The target is a TetR family transcriptional regulator from Sebaldella.

Target sequence: MSSKDKIIKATLHLAAILGIKGTTTKKIAESAEVNETTIFKNFKCKDTLVHEALQAETDKIKDEIDCFFSGTIKTNKELIHKTSEFIMEIYDKYEDYMMVTIKEMGSKELESVKPNIQDYLTESVEKKLDSFLTPKMTHKDSEAISYIMNSVILFLAADKVKNNIYGHPKKDEVEIDYLADVLERLLIIDER

Starting nanobody, numbered sequentially rather than by an antibody scheme: QVQLQESGGGLVAAGGSLRLSCAASGNRFSFGNMGWYRQAPGKERELVASIIVFGLAAYADSVKGRFTISRDNAKNTVYLAMASLKPEDTAVYYCAASRGFFFLPGGPFYGNFSYWGQGTQVTVSS

Predicted complex (target, then binder):
Amino acid sequence: MSSKDKIIKATLHLAAILGIKGTTTKKIAESAEVNETTIFKNFKCKDTLVHEALQAETDKIKDEIDCFFSGTIKTNKELIHKTSEFIMEIYDKYEDYMMVTIKEMGSKELESVKPNIQDYLTESVEKKLDSFLTPKMTHKDSEAISYIMNSVILFLAADKVKNNIYGHPKKDEVEIDYLADVLERLLIIDER
Amino acid sequence: QVQLQESGGGLVAAGGSLRLSCAASGNRFSFGNMGWYRQAPGKERELVASIIVFGLAAYADSVKGRFTISRDNAKNTVYLAMASLKPEDTAVYYCAASRGFFFLPGGPFYGNFSYWGQGTQVTVSS
Repeated sequence: MSSKDKIIKATLHLAAILGIKGTTTKKIAESAEVNETTIFKNFKCKDTLVHEALQAETDKIKDEIDCFFSGTIKTNKELIHKTSEFIMEIYDKYEDYMMVTIKEMGSKELESVKPNIQDYLTESVEKKLDSFLTPKMTHKDSEAISYIMNSVILFLAADKVKNNIYGHPKKDEVEIDYLADVLERLLIIDER
Repeated sequence: QVQLQESGGGLVAAGGSLRLSCAASGNRFSFGNMGWYRQAPGKERELVASIIVFGLAAYADSVKGRFTISRDNAKNTVYLAMASLKPEDTAVYYCAASRGFFFLPGGPFYGNFSYWGQGTQVTVSS
């Protein structure tokens, strides 16, 4: 792992715990096991480092989203189940990043990072549902189903990340497979 | 390109009222969440209120009971009716929107907003 990669990882980890304001270049250098000079050599200042760290992780997550939706999902039932698992998996894999998006919601630092991953997921599900349109299902239905599905799954994923970072005792959660079954039945998704 | 344009800001006496509007253009989709942030001089930008596409609204504790958010989905417009204004409400008010929405556990507000307006100044004199 390069010094740049170590610095990015340390930045996101500390920001997940302390927030962006609490994450100093001194603390980043200590966590990444590099000199502060190395940080300034690679990134110039803290603001640039934070942006590049967030953007680099965003790009990785976007690539994984693109890869996931390029696969052969053929039915609305399959879409709900596979996407639910994928969202939970991504939130677990990128836990520090996801916690930063929670802590820093509405900040200028997040505003500058494109795309917004939650919006991108919502858009991706909507586009996939549109590929399954039938005479009984319109684009407005795809839009609404995507909003409902993503908001429920993202809530559960965000709650899990928050509990893990804050060290709260884990409780029994709604099982994702069961939730996906319920969402499928309630949304009356036509199988093709 | 999606653009958000605020209007309705200005100078008002303490105890007075203002109504902010934000019109969105260039979007070919409904916003899952729309809302208002504000930034006072020397302070960080903070969420004031948000409202999802289905009409559920959330408010910062500091404005509950005084501010009302509403939206007109057909016009792609969000409104903030501000009453009983205090000098502490003086700030630049920013319209914000996101394609999707979600609830955060333990939070009264949610949505990591992708689209932002340029802001409108609200000044409340004592």

Every structure, gain and loss described here is a computational estimate, not a measurement.

What happens when the binder has serine in place of Gly32 in CDR1 and arginine in place of Gly106 in CDR3? These glycines graze the target's Tyr147 and Lys162, respectively. The mutant ranks far worse than the starting design and has no reliable modelled pose. Either loop may need glycine's small size or backbone freedom.

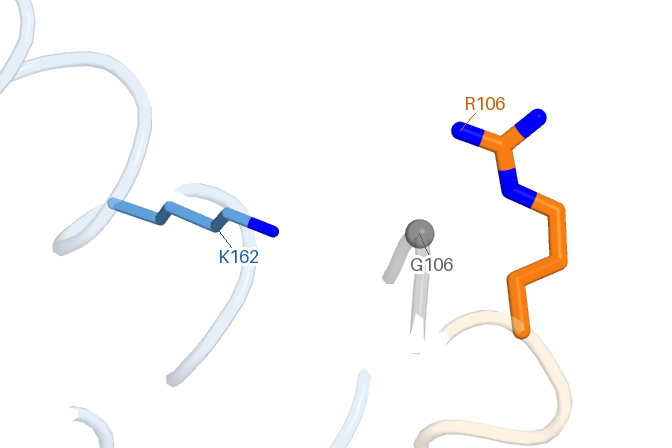
Arginine in place of binder Gly106, overlaid on the earlier pose near target Lys162, with the old residue gray, the new orange and the target blue. In every panel, a dashed line is a polar contact in that particular model; the text counts only contacts that most of the models share.

How does CDR3 fare with tyrosine in place of Ser98, which brushes target Asp119, and tryptophan in place of Phe103, which rests against target Phe155? The calculation strongly disfavors the pair. No dependable contacts emerge, but both replacements add bulk, so crowding is plausible.

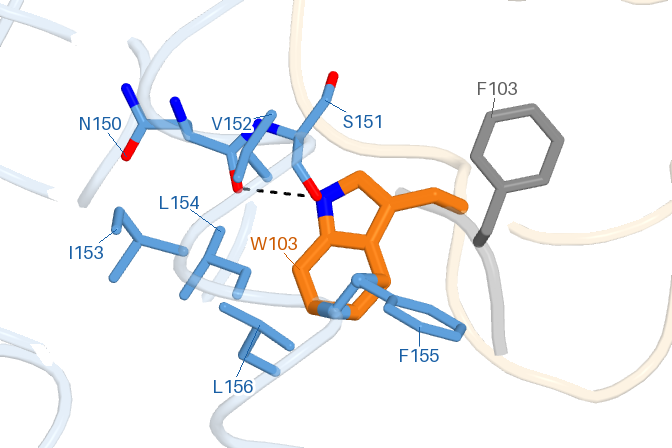
Tryptophan in place of Phe103, beside the target stretch from Asn150 to Leu156.

What about lysine in place of Gly32, at the edge of target Tyr147, with tryptophan in place of CDR3's Phe101, which lies against target Tyr147 and Ser151? Predicted binding is much weaker. The pose is uncertain, though there may be too little room around Tyr147 for larger side chains.

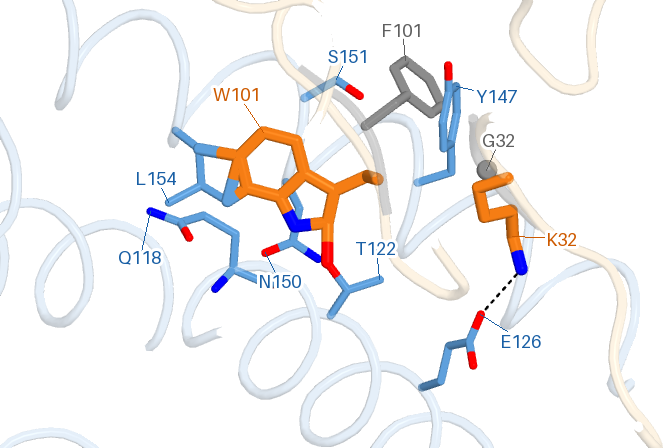
Tryptophan in place of Phe101 and lysine in place of Gly32, near target Tyr147, Ser151 and Leu154.

In CDR3, Ser114 hydrogen-bonds to target Asp119 and, through its backbone, to target Lys114. What does threonine in place of this serine do? It ranks worse, leaving the binder's placement unclear. Threonine keeps the hydroxyl, so its extra methyl branch probably suits the local space or backbone poorly.

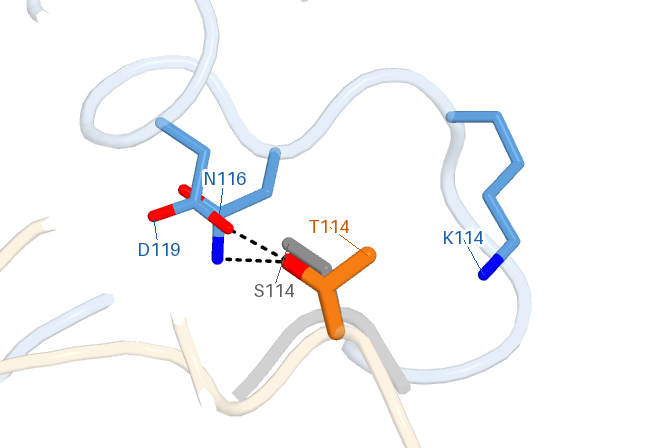
Threonine in place of Ser114, with target Lys114, Asn116 and Asp119.

CDR3's Arg99 lies along target Asp119 and Glu123, makes a backbone hydrogen bond to Asp119, and forms salt bridges with target Glu123 and Glu126. What follows from serine in place of Arg99, plus glycine in place of Ser98 beside Asp119? The modelled interface deteriorates. Without a trustworthy pose, the effect of a possibly looser backbone cannot be separated from that of the shorter, uncharged side chain.

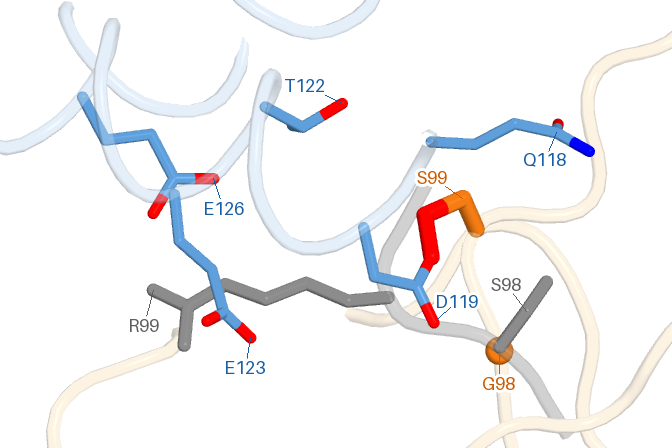
Serine in place of Arg99 and glycine in place of Ser98, near target Asp119, Glu123 and Glu126.

Does it help to put proline in place of CDR2's Val53, which leans on target Tyr147, and asparagine in place of Ser98, near target Asp119? This mutant is disfavored, and its contacts cannot be read reliably. Every mutant altering Ser98 so far has lost ground, which suggests a preference for serine there without isolating it.

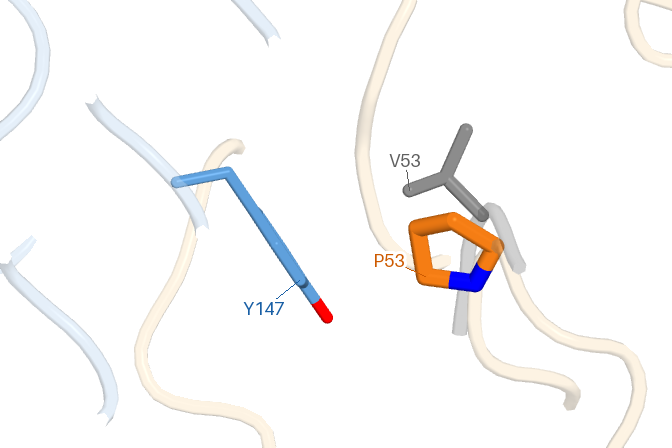
Proline in place of Val53, with target Tyr147.

The backbone of CDR3's Gly100 hydrogen-bonds to target Asp119, while Phe103 meets target Phe155. What comes of serine in place of Gly100 and arginine in place of Phe103? The design ranks far worse, with no convincing pose. Serine may crowd a close backbone approach, and charged arginine is probably a poor substitute for a hydrophobic ring.

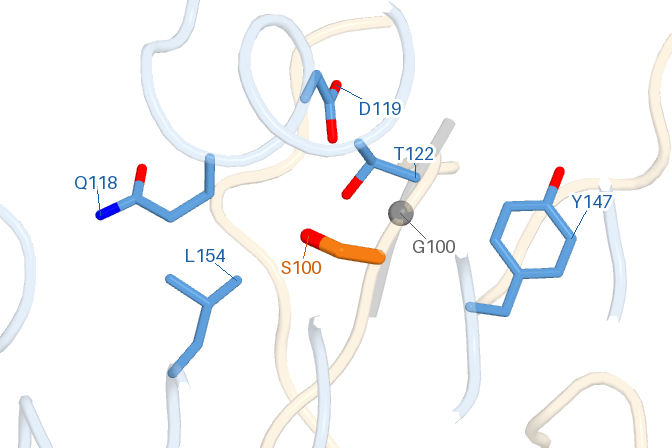
Serine in place of Gly100, near target Gln118, Asp119 and Thr122.

And leucine in place of Phe103, against target Phe155, with glutamine in place of binder Gly106, skimming target Lys162? Predicted binding weakens sharply. The geometry is unresolved, but hydrophobicity alone may not make up for phenylalanine's flat shape, or the loop may depend on its glycine.

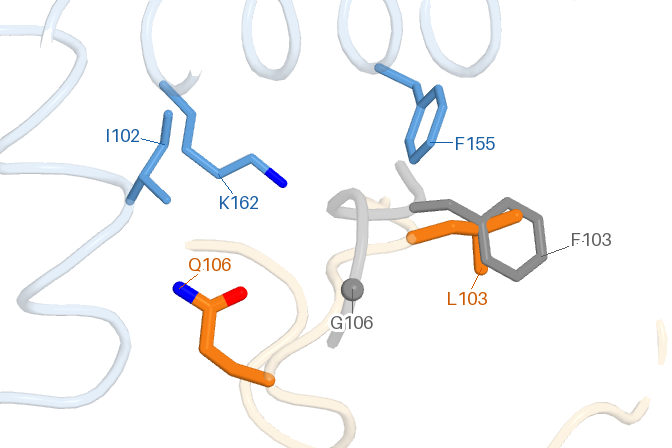
Leucine in place of Phe103 and glutamine in place of binder Gly106, with target Ile102, Phe155 and Lys162.

CDR3's Phe113 makes only glancing contact with target Asn116, so does leucine in its place matter? The calculation disfavors it and yields no credible pose. That faint contact hardly explains the loss; perhaps the ring supports the binder's own loop.

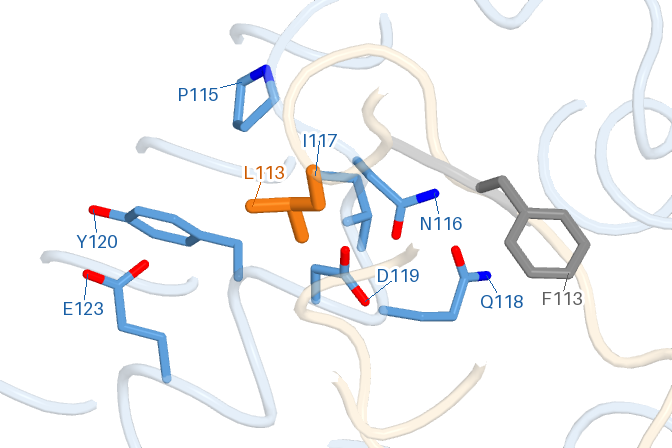
Leucine in place of Phe113, overlaid on the earlier pose near target Asn116, Gln118 and Asp119.

What of tyrosine in place of Asn112, whose backbone hydrogen-bonds to target Asn116, with histidine in place of neighboring Phe113, which brushes the same residue? The modelled interface deteriorates greatly, and the starting design remains the best design so far. The new contacts are uncertain; added bulk at 112 or polarity at 113 could disturb this end of CDR3.

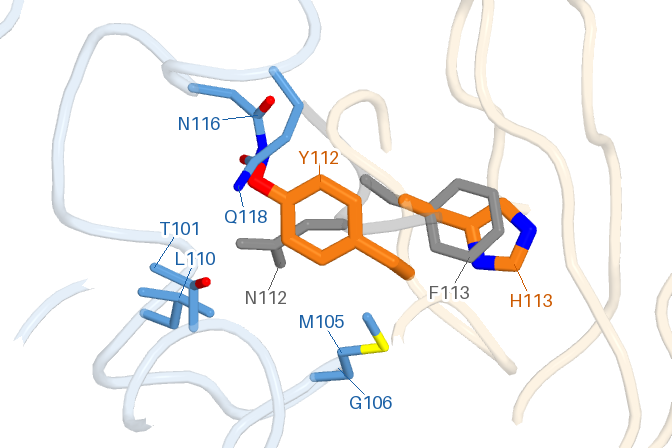
Tyrosine in place of Asn112 and histidine in place of Phe113, near target Met105, Asn116 and Gln118.

How does proline in place of Val53, against target Tyr147, combine with glycine in place of Ser114, which hydrogen-bonds to target Lys114 and Asp119? The mutant ranks far better and becomes the best design so far. Pro53 keeps the Tyr147 contact, and Gly114 bonds to Asp119 through its backbone. Binder Phe31 settles against target Glu143, Ala144 and Tyr147, while binder Ser30 loses its backbone bond to Tyr147 and binder Phe102 leaves target Ser151. Glycine may ease the approach to Asp119 and proline may stiffen CDR2, but neither can be credited alone.

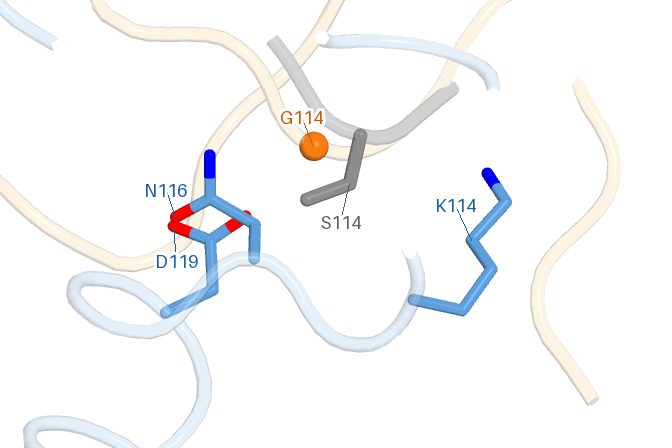
Glycine in place of Ser114, with target Lys114, Asn116 and Asp119.

On this design, what is the effect of alanine in place of CDR3's Gly111, which grazes target Met105, and serine back in place of Gly114, whose backbone bonds to target Asp119? Predicted binding is weaker, so both glycines stay. Ala111 still only grazes Met105, while Ser114 regains its earlier hydrogen bonds and touches target Asn116. Elsewhere, binder Arg28 reaches target Asp130 and His139, and binder Tyr115 leaves Asp119. These contacts do not explain the decline, which may reflect a preference for glycine's backbone freedom at either position.

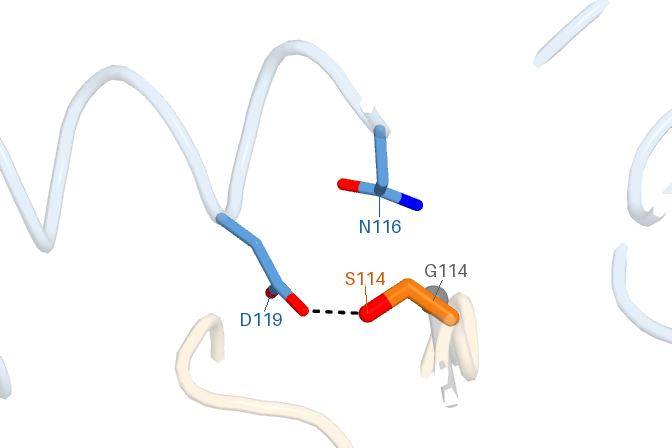
Serine in place of Gly114, with target Asn116 and Asp119.

What does asparagine in place of Phe101 do, given that the ring sits against target Tyr147 and Ser151? The calculation favors it, and it is carried forward. Asn101 retains both contacts and adds a hydrogen bond to Ser151. Binder Pro105 gains contact with target Ala158, while binder Phe31 and Tyr115 part from target Tyr147 and Asp119, respectively. A compact amide probably suits this spot because it can pair with the serine hydroxyl.

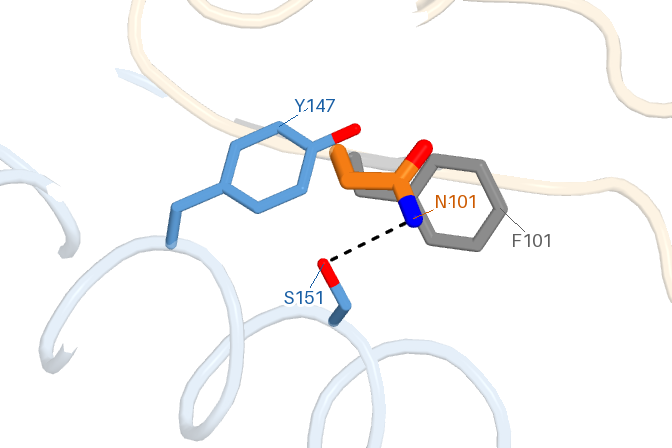
Asparagine in place of Phe101, with target Tyr147 and Ser151.

Next to target Asp119, binder Ser98 makes light contact and Gly100 offers a backbone hydrogen bond. What about asparagine in place of Ser98 and leucine in place of Gly100? This ranks far worse than the best design so far and is dropped. No settled pose results; as earlier mutants hint, the loop may fit too closely here for larger residues.

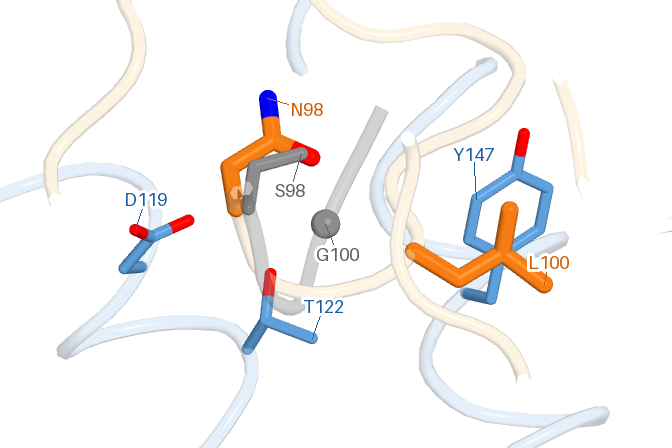
Leucine in place of Gly100 and asparagine in place of Ser98, overlaid on the earlier pose with target Asp119, Thr122 and Tyr147.

What results from glutamine in place of CDR1's Phe29, which skims target Glu143, and serine in place of Arg99, which contacts target Asp119 and forms salt bridges with Glu123 and Glu126? The modelled interface improves, and both replacements are kept. Gln29 lightly touches target His139, Lys140 and Glu143. Ser99 keeps the backbone bond to Asp119, nestles against target Asp119, Thr122 and Glu123, and hydrogen-bonds to Glu123. Binder Pro105 leaves target Ala158, but binder Arg28 gains salt bridges to Glu126 and Glu143. Arg28 may thus take over the lost arginine's role, while glutamine may suit its polar surroundings, though the separate contributions are unknown.

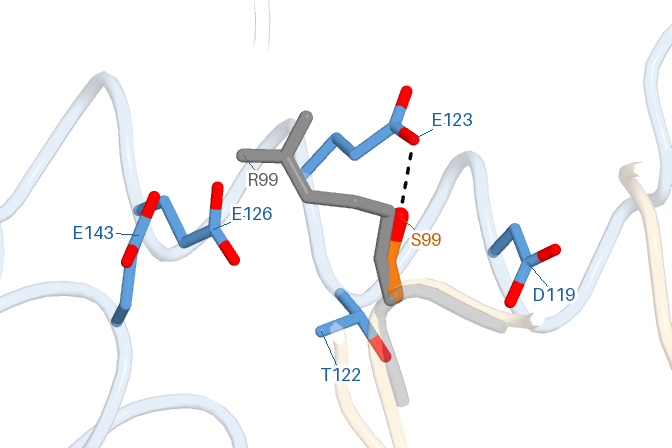
Serine in place of Arg99, with target Asp119, Thr122, Glu123, Glu126 and Glu143.

This last mutant is the best overall and ranks far better than the start, carrying Gln29, Pro53, Ser99, Asn101 and Gly114.

Final sequence: QVQLQESGGGLVAAGGSLRLSCAASGNRQSFGNMGWYRQAPGKERELVASIIPFGLAAYADSVKGRFTISRDNAKNTVYLAMASLKPEDTAVYYCAASSGNFFLPGGPFYGNFGYWGQGTQVTVSS

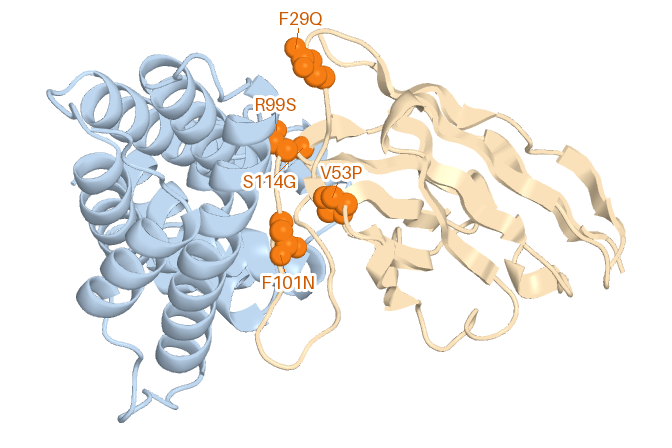
The final complex, with the target pale blue, the binder pale orange and side chains that differ from the start as orange spheres.

For this target, the predictions favor a hydrophobic CDR3 segment flanked by compact polar residues. Binder Phe102 and Leu104 cover target Met105, and binder Phe103 and Pro105 cover target Phe155. Around them, an amide at 101 pairs with target Ser151, serine at 99 with target Glu123, and the backbones of Ser99 and Gly114 with target Asp119, while Pro53 rests on target Tyr147. Charge pairing, though never varied at these positions, links binder Arg28 to target Glu123, Glu126 and Glu143, and framework Glu44 and Arg45 to target Lys21 and Glu111, respectively.

In the binder, the predictions disfavor threonine at 114 and leucine at 113. With less certainty, because the replacements came in pairs, they also favor avoiding tryptophan at 101 and keeping Ser98, Phe103, Asn112 and the glycines at 32, 100, 106 and 111. Even a residue that scarcely touches the target may be shaping a loop that does.